# Editing a nanobody against the bacterial mRNA interferase YafQ

The target, YafQ: MYTLRMQGKFKRDLKLCAKRGYDMSLMWYAAGMLYETGILPPMYLTHRLKGKFSGYYECHITPDWLLIWYISGNEIVFVSTGTHSDLLDR

The starting nanobody binder, numbered sequentially along its chain: QWQLVESGGGLVQAGGSLRLSCTASGFTSGYTMEGWYRQTAGNEREWVAFINSRGITVYADSVKGRFTISRDNAKNTVYLQMNSLKPEDTAVYYCATTVFEDLARLTIRTYWGQGTPVTVSS

Structure prediction before any mutation:
């Protein structure tokens, strides 16, 4: 299993998702599978990002709800989460 | 206060089948996932299969197509059906339950069973 970490931006993004009334259990199902296995089932459509985000992974918690992380050794570091608009605004 | 009781291990011939069970007792609601690790002598525990409370599953590549994880929520029991067993599946199998204790902090705790030995002979 992995050690999970959250960047400060991710913590703020989580609070925003919760305020919007998102079903936060969906995030924790994905986080739990990453914690135990480092991978997600195909339904999450996990892929690597390119360009300046090379080395980062992105998946879809729901079609409009993205999760971004990277792996460093035995750590999974959650970077950001939210809609495409939320993440593009960065 | 999670207690996990494993059963179903034993000796089986290659090509045979076993069904492992893991019954949980303890306090829970909210976000959990349950599954199986295994460990061979001299190696770290490796994950085998997991199922979350919504029934979503994931399998290690080495067991895909041969092993099936399932849950009976009424009995708080998770099963691992192991088919087409191979000598390399010989290991101690550990049930694990992961509980999210603080969603805002991503605080996670894993509880372990005692382990159940599985030996697959050629």
């Amino acid at each position: 299993m992995y050690t999970l970490r959250m960047q400060g931006k991710f913590k703020r993004d989580l609070k925003l998702c919760a305020k919007r009334g998102y079903d936060m259990s969906l995030m924790w199902y994905a986080a739990g599978m990453l914690y135990e296995t480092g991978i997600l089932p195909p339904m999450y459509l996990t892929h690597r990002l390119k360009g300046k985000f090379s080395g980062y992974y992105e998946c879809h918690i729901t079609p409009d709800w993205l999760l971004i992380w990277y792996i460093s050794g035995n750590e999974i570091v959650f970077v950001s989460t939210g809609t495409h608009s939320d993440l593009l605004d960065r | 206060q999670w207690q996990l009781v494993e059963s179903g291990g034993g000796l089986v011939q290659a090509g045979g089948s076993l069904r492992l069970s893991c019954t949980a007792s303890g306090f829970t609601s909210g976000y959990t996932m349950e599954g199986w690790y295994r460990q061979t002598a001299g190696n770290e525990r490796e994950w085998v299969a997991f199922i979350n409370s919504r029934g979503i599953t994931v399998y290690a590549d080495s067991v895909k197509g041969r092993f099936t994880i399932s849950r009976d929520n009424a009995k708080n029991t998770v099963y691992l059906q192991m088919n087409s067993l191979k000598p390399e599946d010989t290991a101690v199998y550990y049930c694990a339950t992961t509980v999210f204790e603080d969603l805002a902090r991503l605080t996670i705790r894993t509880y372990w069973g005692q382990g159940t030995p599985v030996t697959v002979s050629s």

Every structure and binding effect described here is predicted by computation, not measured.

## Step 1

Would you keep the binder's Met33Asp/Ser53Gly/Ile56Leu variant or drop it?

Drop it; predicted binding suffers badly. In the starting binder, Met33 in CDR1 rests against target Gly32, Met33 and Glu36. In CDR2, Ser53 hydrogen-bonds to target Tyr29, and Ile56 meets target Met33, Pro41 and Met43. The variant cannot be placed reliably on the target. An aspartate beside target Glu36 could cause charge repulsion, but this step isolates none of the edits.

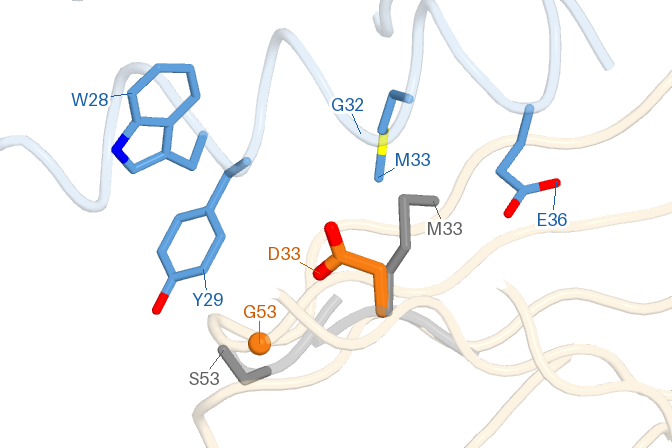
Met33Asp/Ser53Gly laid onto the earlier pose, with old side chains gray, new ones orange, and target Trp28, Tyr29, Gly32, Met33 and Glu36 blue. In every panel, a dashed line is a polar contact in that particular model; the text goes by what most predictions agree on, which may be fewer bonds.

## Step 2

How does Val58Met look for binding?

Poor; modelled binding deteriorates. Binder Val58 in CDR2 sits against target Met33 and Ile39, whereas the methionine variant has no dependable pose. Both side chains are hydrophobic, so shape may be the issue: this patch seems to suit a compact, branched residue better than a long, flexible one.

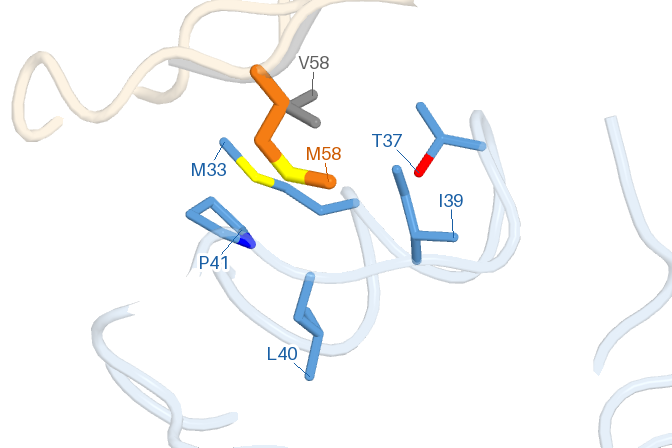
Val58Met laid onto the earlier pose, with target Met33, Thr37, Ile39, Leu40 and Pro41.

## Step 3

Is Phe50Tyr/Ser53Asn/Val58Trp tolerated without loss of affinity?

No, affinity is predicted to fall. In the running best, these CDR2 positions supply Phe50 against target Glu36, Ser53 bonded to target Tyr29, and Val58 against target Met33 and Ile39. Each replacement is larger, so crowding is plausible, but the variant's placement is too uncertain to show it.

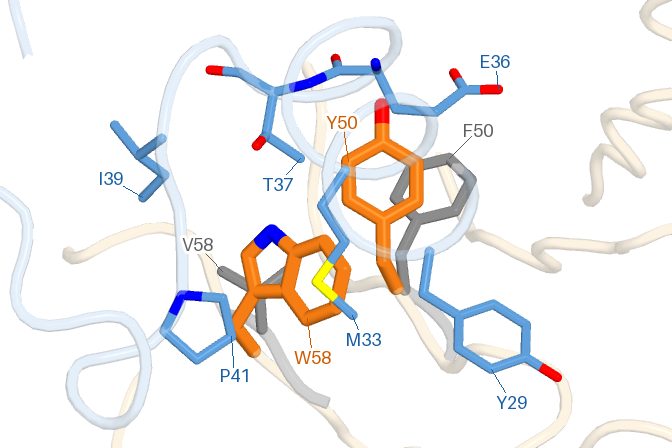
Phe50Tyr/Val58Trp laid onto the earlier pose, with target Tyr29, Met33, Glu36, Thr37, Ile39 and Pro41.

## Step 4

Would you keep Phe50Tyr on its own or drop it?

Drop it; computed binding suffers severely, even more than with the combined edits of step 3. Binder Phe50 lies against target Glu36, and adding just a hydroxyl leaves no trustworthy pose. The ring may occupy a space with no room or hydrogen-bond partner for a polar tip.

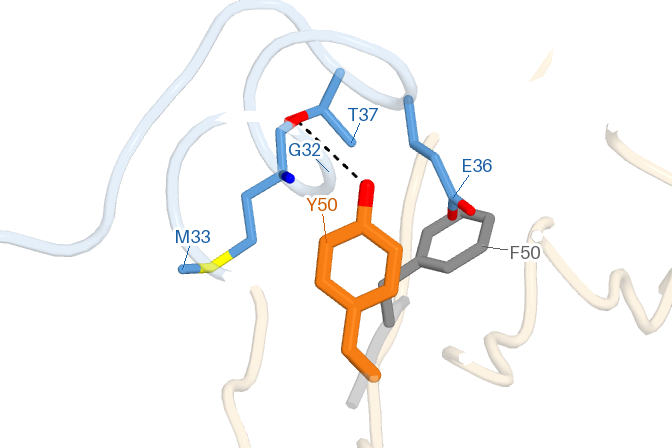
Phe50Tyr with target Gly32, Met33, Glu36 and Thr37.

## Step 5

How does Ser53Gly alone look for binding?

Promising: predicted binding improves, and this becomes the running best. Binder Ser53 gives up its hydrogen bond to target Tyr29, which glycine only grazes. Elsewhere, binder Ile56 gains contact with target Tyr44, while binder Leu106 loses target Phe78 and binder Thr110 loses its bond to target Tyr35. Glycine may let CDR2 settle more comfortably, outweighing the lost bonds.

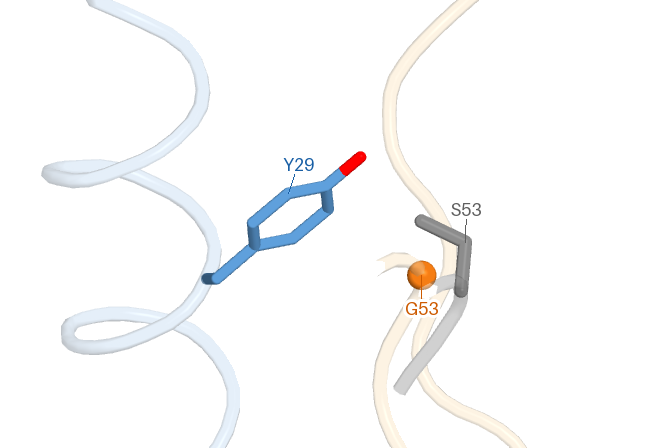
Ser53Gly with target Tyr29.

## Step 6

Is Tyr31Ala/Phe100Tyr/Ile108Thr tolerated without loss of affinity?

No, the predicted loss is large. In the running best, CDR1 Tyr31 covers target Ser25, Trp28 and Tyr29. In CDR3, Phe100 meets target Leu4 and Gly32, and Ile108 meets target Leu4 and Tyr35. The variant has no reliable pose. Removing a ring and adding polarity probably weaken these largely hydrophobic contacts, though each edit's share is unknown.

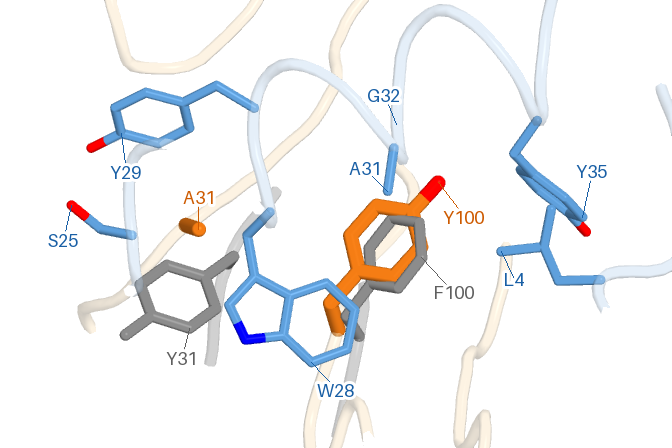
Tyr31Ala/Phe100Tyr with target Leu4, Ser25, Trp28, Tyr29, Ala31, Gly32 and Tyr35.

## Step 7

Would you keep the Thr110Pro variant or drop it?

Either way; predicted binding hardly shifts, and the running best stays. Thr110 in CDR3 leans on target Met1, while proline only brushes target Met1 and Tyr35. Binder Leu103 picks up target Met6 and Met27, but binder Ile56 loses target Tyr44 and binder Leu106 loses target Trp28. These changes may roughly cancel.

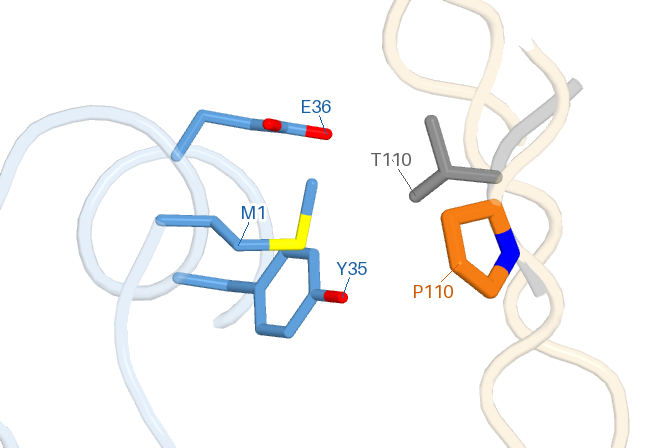
Thr110Pro with target Met1, Tyr35 and Glu36.

## Step 8

How does Tyr31Asn/Thr98Ile/Ile108Pro look for binding?

Poor; binding is expected to deteriorate. Binder Asn31 still reaches target Trp28 but no longer Ser25 or Tyr29. In CDR3, Thr98 touches target Tyr35 and hydrogen-bonds to target Glu36; isoleucine, lacking a hydroxyl, merely rests against that glutamate. Binder Pro108 retains target Tyr35 but loses Leu4. Any of these losses could contribute.

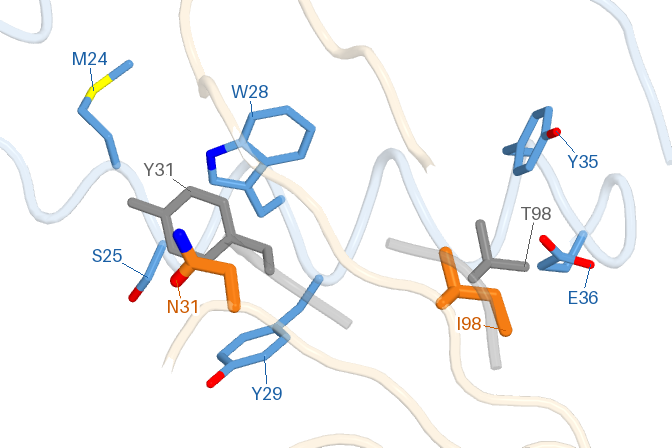
Tyr31Asn/Thr98Ile with target Met24, Ser25, Trp28, Tyr29, Tyr35 and Glu36.

## Step 9

Is Phe50Lys/Arg54Met/Leu106Val tolerated without loss of affinity?

No, computed affinity drops steeply. Before the edits, binder Phe50 meets target Glu36, CDR2 Arg54 lies along target Leu26 and Tyr29, and CDR3 Leu106 contacts target Leu4, Arg5, Met6 and Trp28. Lysine could in principle pair with the glutamate, yet no credible pose emerges. Losing the ring, the arginine or the leucine's reach could each be costly.

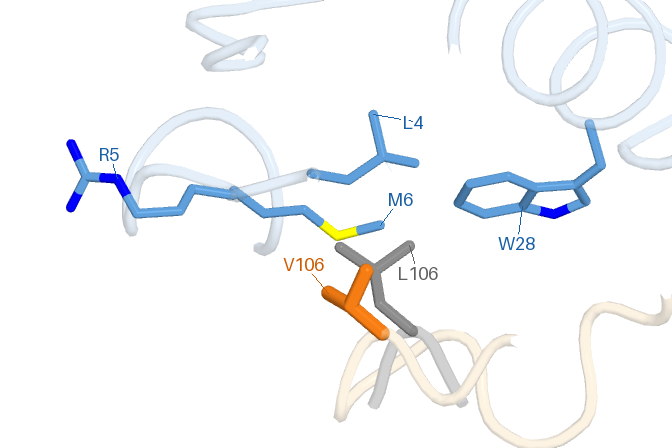
Leu106Val with target Leu4, Arg5, Met6 and Trp28.

## Step 10

Would you keep the Asn52Leu/Thr57Val/Thr98Met variant or drop it?

Drop it; modelled binding suffers greatly. In CDR2, Asn52 touches target Tyr29 and Met33, but leucine keeps only the methionine. Binder position 57, already marginal, has no steady contact as valine. Binder Met98 touches target Glu36 without threonine's hydrogen bond. Binder Arg54 also loses target Tyr29 and binder Ile56 loses target Met33, suggesting that the edits together unsettle CDR2.

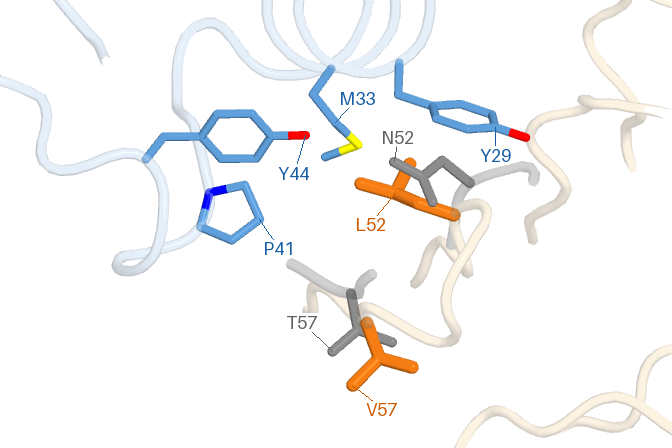
Asn52Leu/Thr57Val with target Tyr29, Met33, Pro41 and Tyr44.

## Step 11

How does Gly30Ser/Ile56Ala/Val58Leu look for binding?

Very promising: predicted binding improves greatly, and these edits join Ser53Gly in the running best. CDR1 position 30 has no steady target contact before or after. Binder Ala56 keeps target Pro41 and Met43 while releasing Met33 and Tyr44. Binder Leu58 keeps target Met33 and Ile39 and extends to Thr37 and Pro41.

Binder Asn52 gains a hydrogen bond to the backbone of target Tyr29, binder Phe50 reaches target Thr37, and framework Tyr37 settles against target Glu36. Contacts with target Met1 disappear, as does that between binder Tyr31 and target Tyr29. Redistributing bulk may seat CDR2 better on the target helix, but no single edit can take the credit.

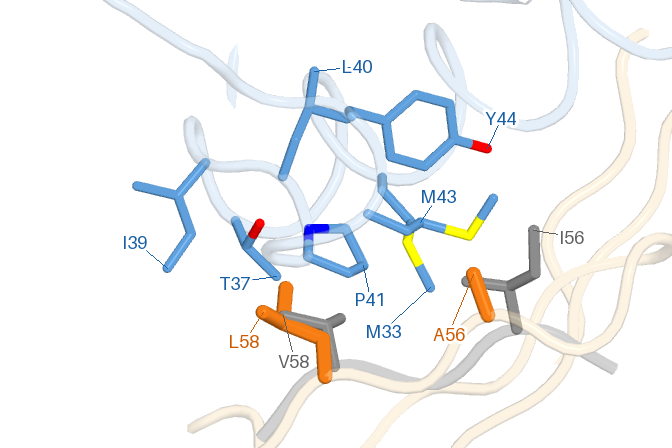
Ile56Ala/Val58Leu with target Met33, Thr37, Ile39, Leu40, Pro41, Met43 and Tyr44.

## Step 12

Is Phe50His/Ile51Leu/Asn52Gly tolerated without loss of affinity?

No, much of the predicted affinity is lost. In CDR2, His50 retains target Glu36 and Thr37 and even hydrogen-bonds to the glutamate, while position 51 loses a faint touch on target Met33. Binder Gly52 forfeits asparagine's bonds to target Tyr44 and the Tyr29 backbone, and only skims target Tyr29 and Met33. That is a plausible cause, though not an isolated one.

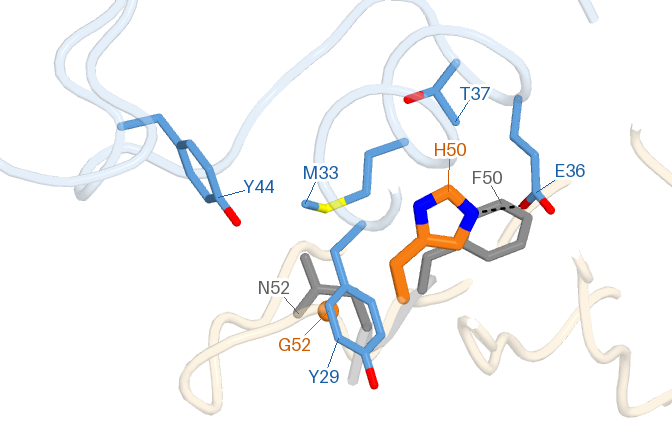
Phe50His/Asn52Gly with target Tyr29, Met33, Glu36, Thr37 and Tyr44.

## Step 13

Would you keep the Arg54Phe/Phe100Leu/Thr110Ser variant or drop it?

Drop it; binding is predicted to suffer heavily. Binder Phe54 retains target Tyr29 and Met43 but loses target Leu26 and arginine's hydrogen bond to the backbone of target Ile61. Binder Phe100 spans target Leu4, Trp28, Ala31 and Gly32, whereas leucine reaches only the tryptophan. Binder Ser110 preserves threonine's bond to target Glu36, making the other edits likelier causes.

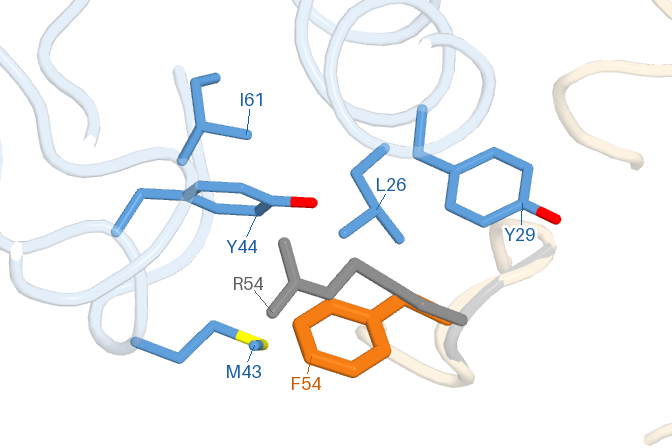
Arg54Phe with target Leu26, Tyr29, Met43, Tyr44 and Ile61.

## Step 14

How does Gly53Phe look for binding?

Very poor; computed binding deteriorates sharply. Binder Gly53 scarcely meets target Tyr29, while phenylalanine presses against it, so the contacts alone do not explain the result. Since glycine also outperforms serine here, this part of CDR2 may favor minimal bulk or a backbone shape that glycine adopts most easily.

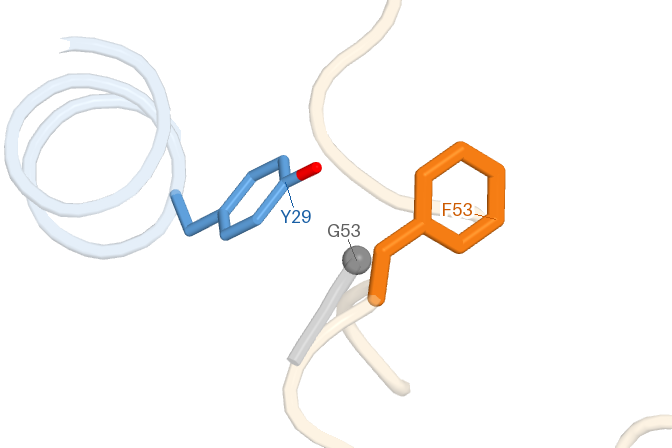
Gly53Phe with target Tyr29.

## Step 15

Is Thr32Arg tolerated without loss of affinity?

Yes, with predicted affinity about unchanged, though it is not carried forward. Either residue at this CDR1 position only grazes target Tyr29, probably leaving room for a long, charged side chain. Binder Leu106 loses contact with target Arg5 at no evident cost.

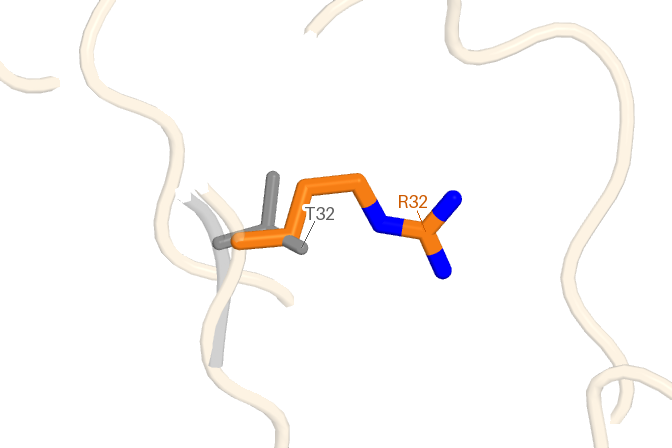
Thr32Arg, with no target residue close enough to be drawn.

## Step 16

Would you keep the binder's Met33Leu variant or drop it?

Either way; modelled binding barely moves, and the running best keeps methionine. Leucine fits against the same target residues: Gly32, Met33 and Glu36. Framework Trp112 regains target Met1, while binder Ala56 loses target Pro41. A hydrophobic side chain of similar size appears sufficient here.

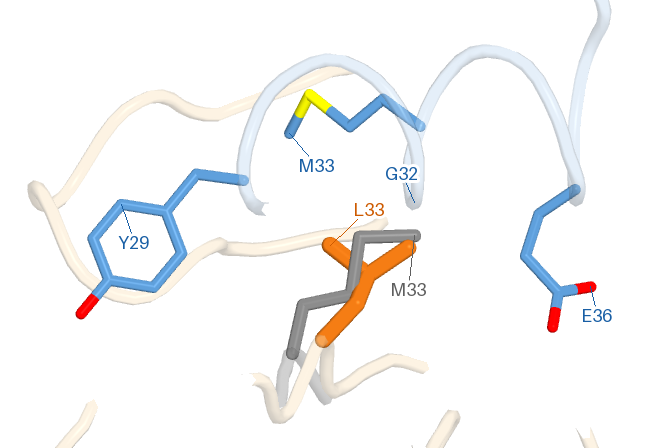
Binder Met33Leu with target Tyr29, Gly32, Met33 and Glu36.

## Step 17

How does Ala56Ile/Thr98Leu/Leu103Val look for binding?

Poor; predicted binding weakens. Binder Ile56 adds target Tyr44 to alanine's contacts, binder Leu98 keeps target Tyr35 but loses the hydrogen bond to Glu36, and CDR3 position 103 still meets target Trp28. Binder Asn52 also loses its bond to the target Tyr29 backbone, although binder Thr32 gains one to that of target Trp28. Restored bulk at binder position 56 or the missing hydroxyl at 98 could be responsible.

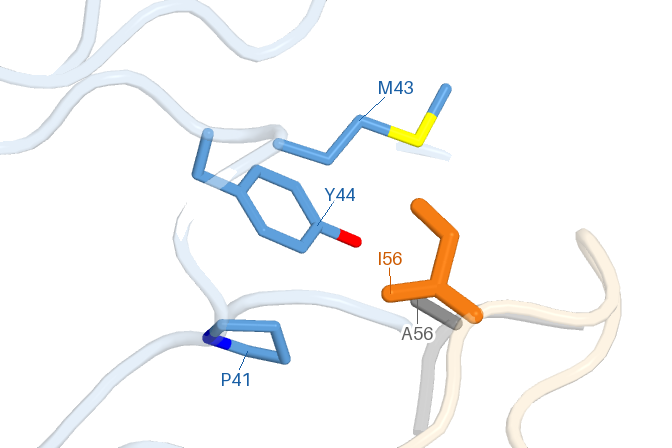
Ala56Ile with target Pro41, Met43 and Tyr44.

## Step 18

Is Leu58Val tolerated without loss of affinity?

Yes, expected affinity is essentially unchanged, and the running best keeps leucine. Binder Val58 holds target Met33 and Pro41, trading Thr37 and Ile39 for Leu40. This reversal suggests that the gain in step 11 does not depend on leucine. Ile56Ala is the likelier contributor because it lies at the interface, but it is never separated from Gly30Ser.

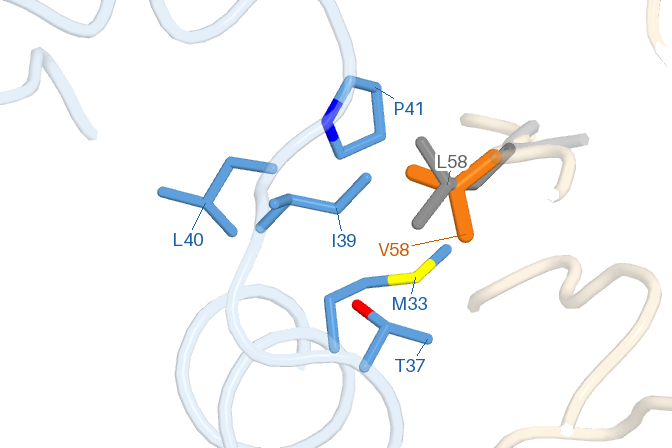
Leu58Val with target Met33, Thr37, Ile39, Leu40 and Pro41.

## The overall best design

The design from step 11, carrying Gly30Ser/Ser53Gly/Ile56Ala/Val58Leu, is predicted to bind far better than the start, and its interface is modelled with confidence.

Its sequence: QWQLVESGGGLVQAGGSLRLSCTASGFTSSYTMEGWYRQTAGNEREWVAFINGRGATLYADSVKGRFTISRDNAKNTVYLQMNSLKPEDTAVYYCATTVFEDLARLTIRTYWGQGTPVTVSS

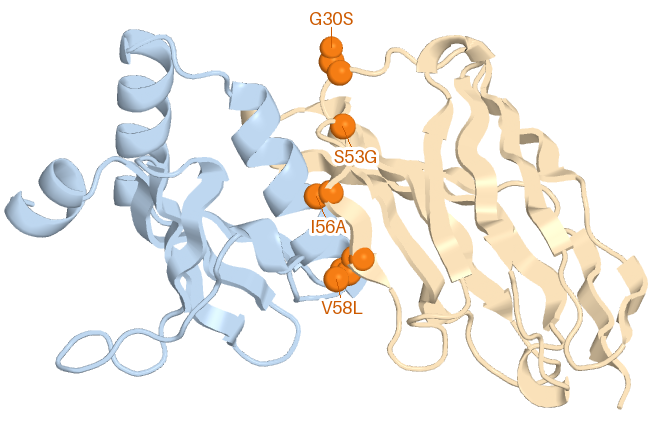
The whole final complex, with the target pale blue, the binder pale orange, and side chains that differ from the start as orange spheres.

## What YafQ wants from a binder

The predictions favor hydrophobic cover along the target's helical face from Trp28 to Thr37, supplied by aromatic binder residues Tyr31, Phe50 and Phe100 and by methionine or leucine at binder position 33. Binder Leu106 extends that cover to the target strand from Leu4 to Met6.

They also favor well-placed polar groups: binder Tyr37 and Thr98 bond to target Glu36, binder Asn52 to target Tyr44 and the Tyr29 backbone, and binder Arg54 to the target Ile61 backbone. The evidence for binder positions 31, 52, 54, 98, 100 and 106 comes from combined edits, and that for Tyr37 from contacts alone.

In CDR2, the preferred pattern is glycine at 53, probably a small residue at 56, and leucine or valine at 58. Binder positions 32 and 110 appear more forgiving. The predictions argue against tyrosine at binder position 50, bulk at 53 and methionine at 58, and more tentatively against an acid at 33 or a purely hydrophobic residue at 98.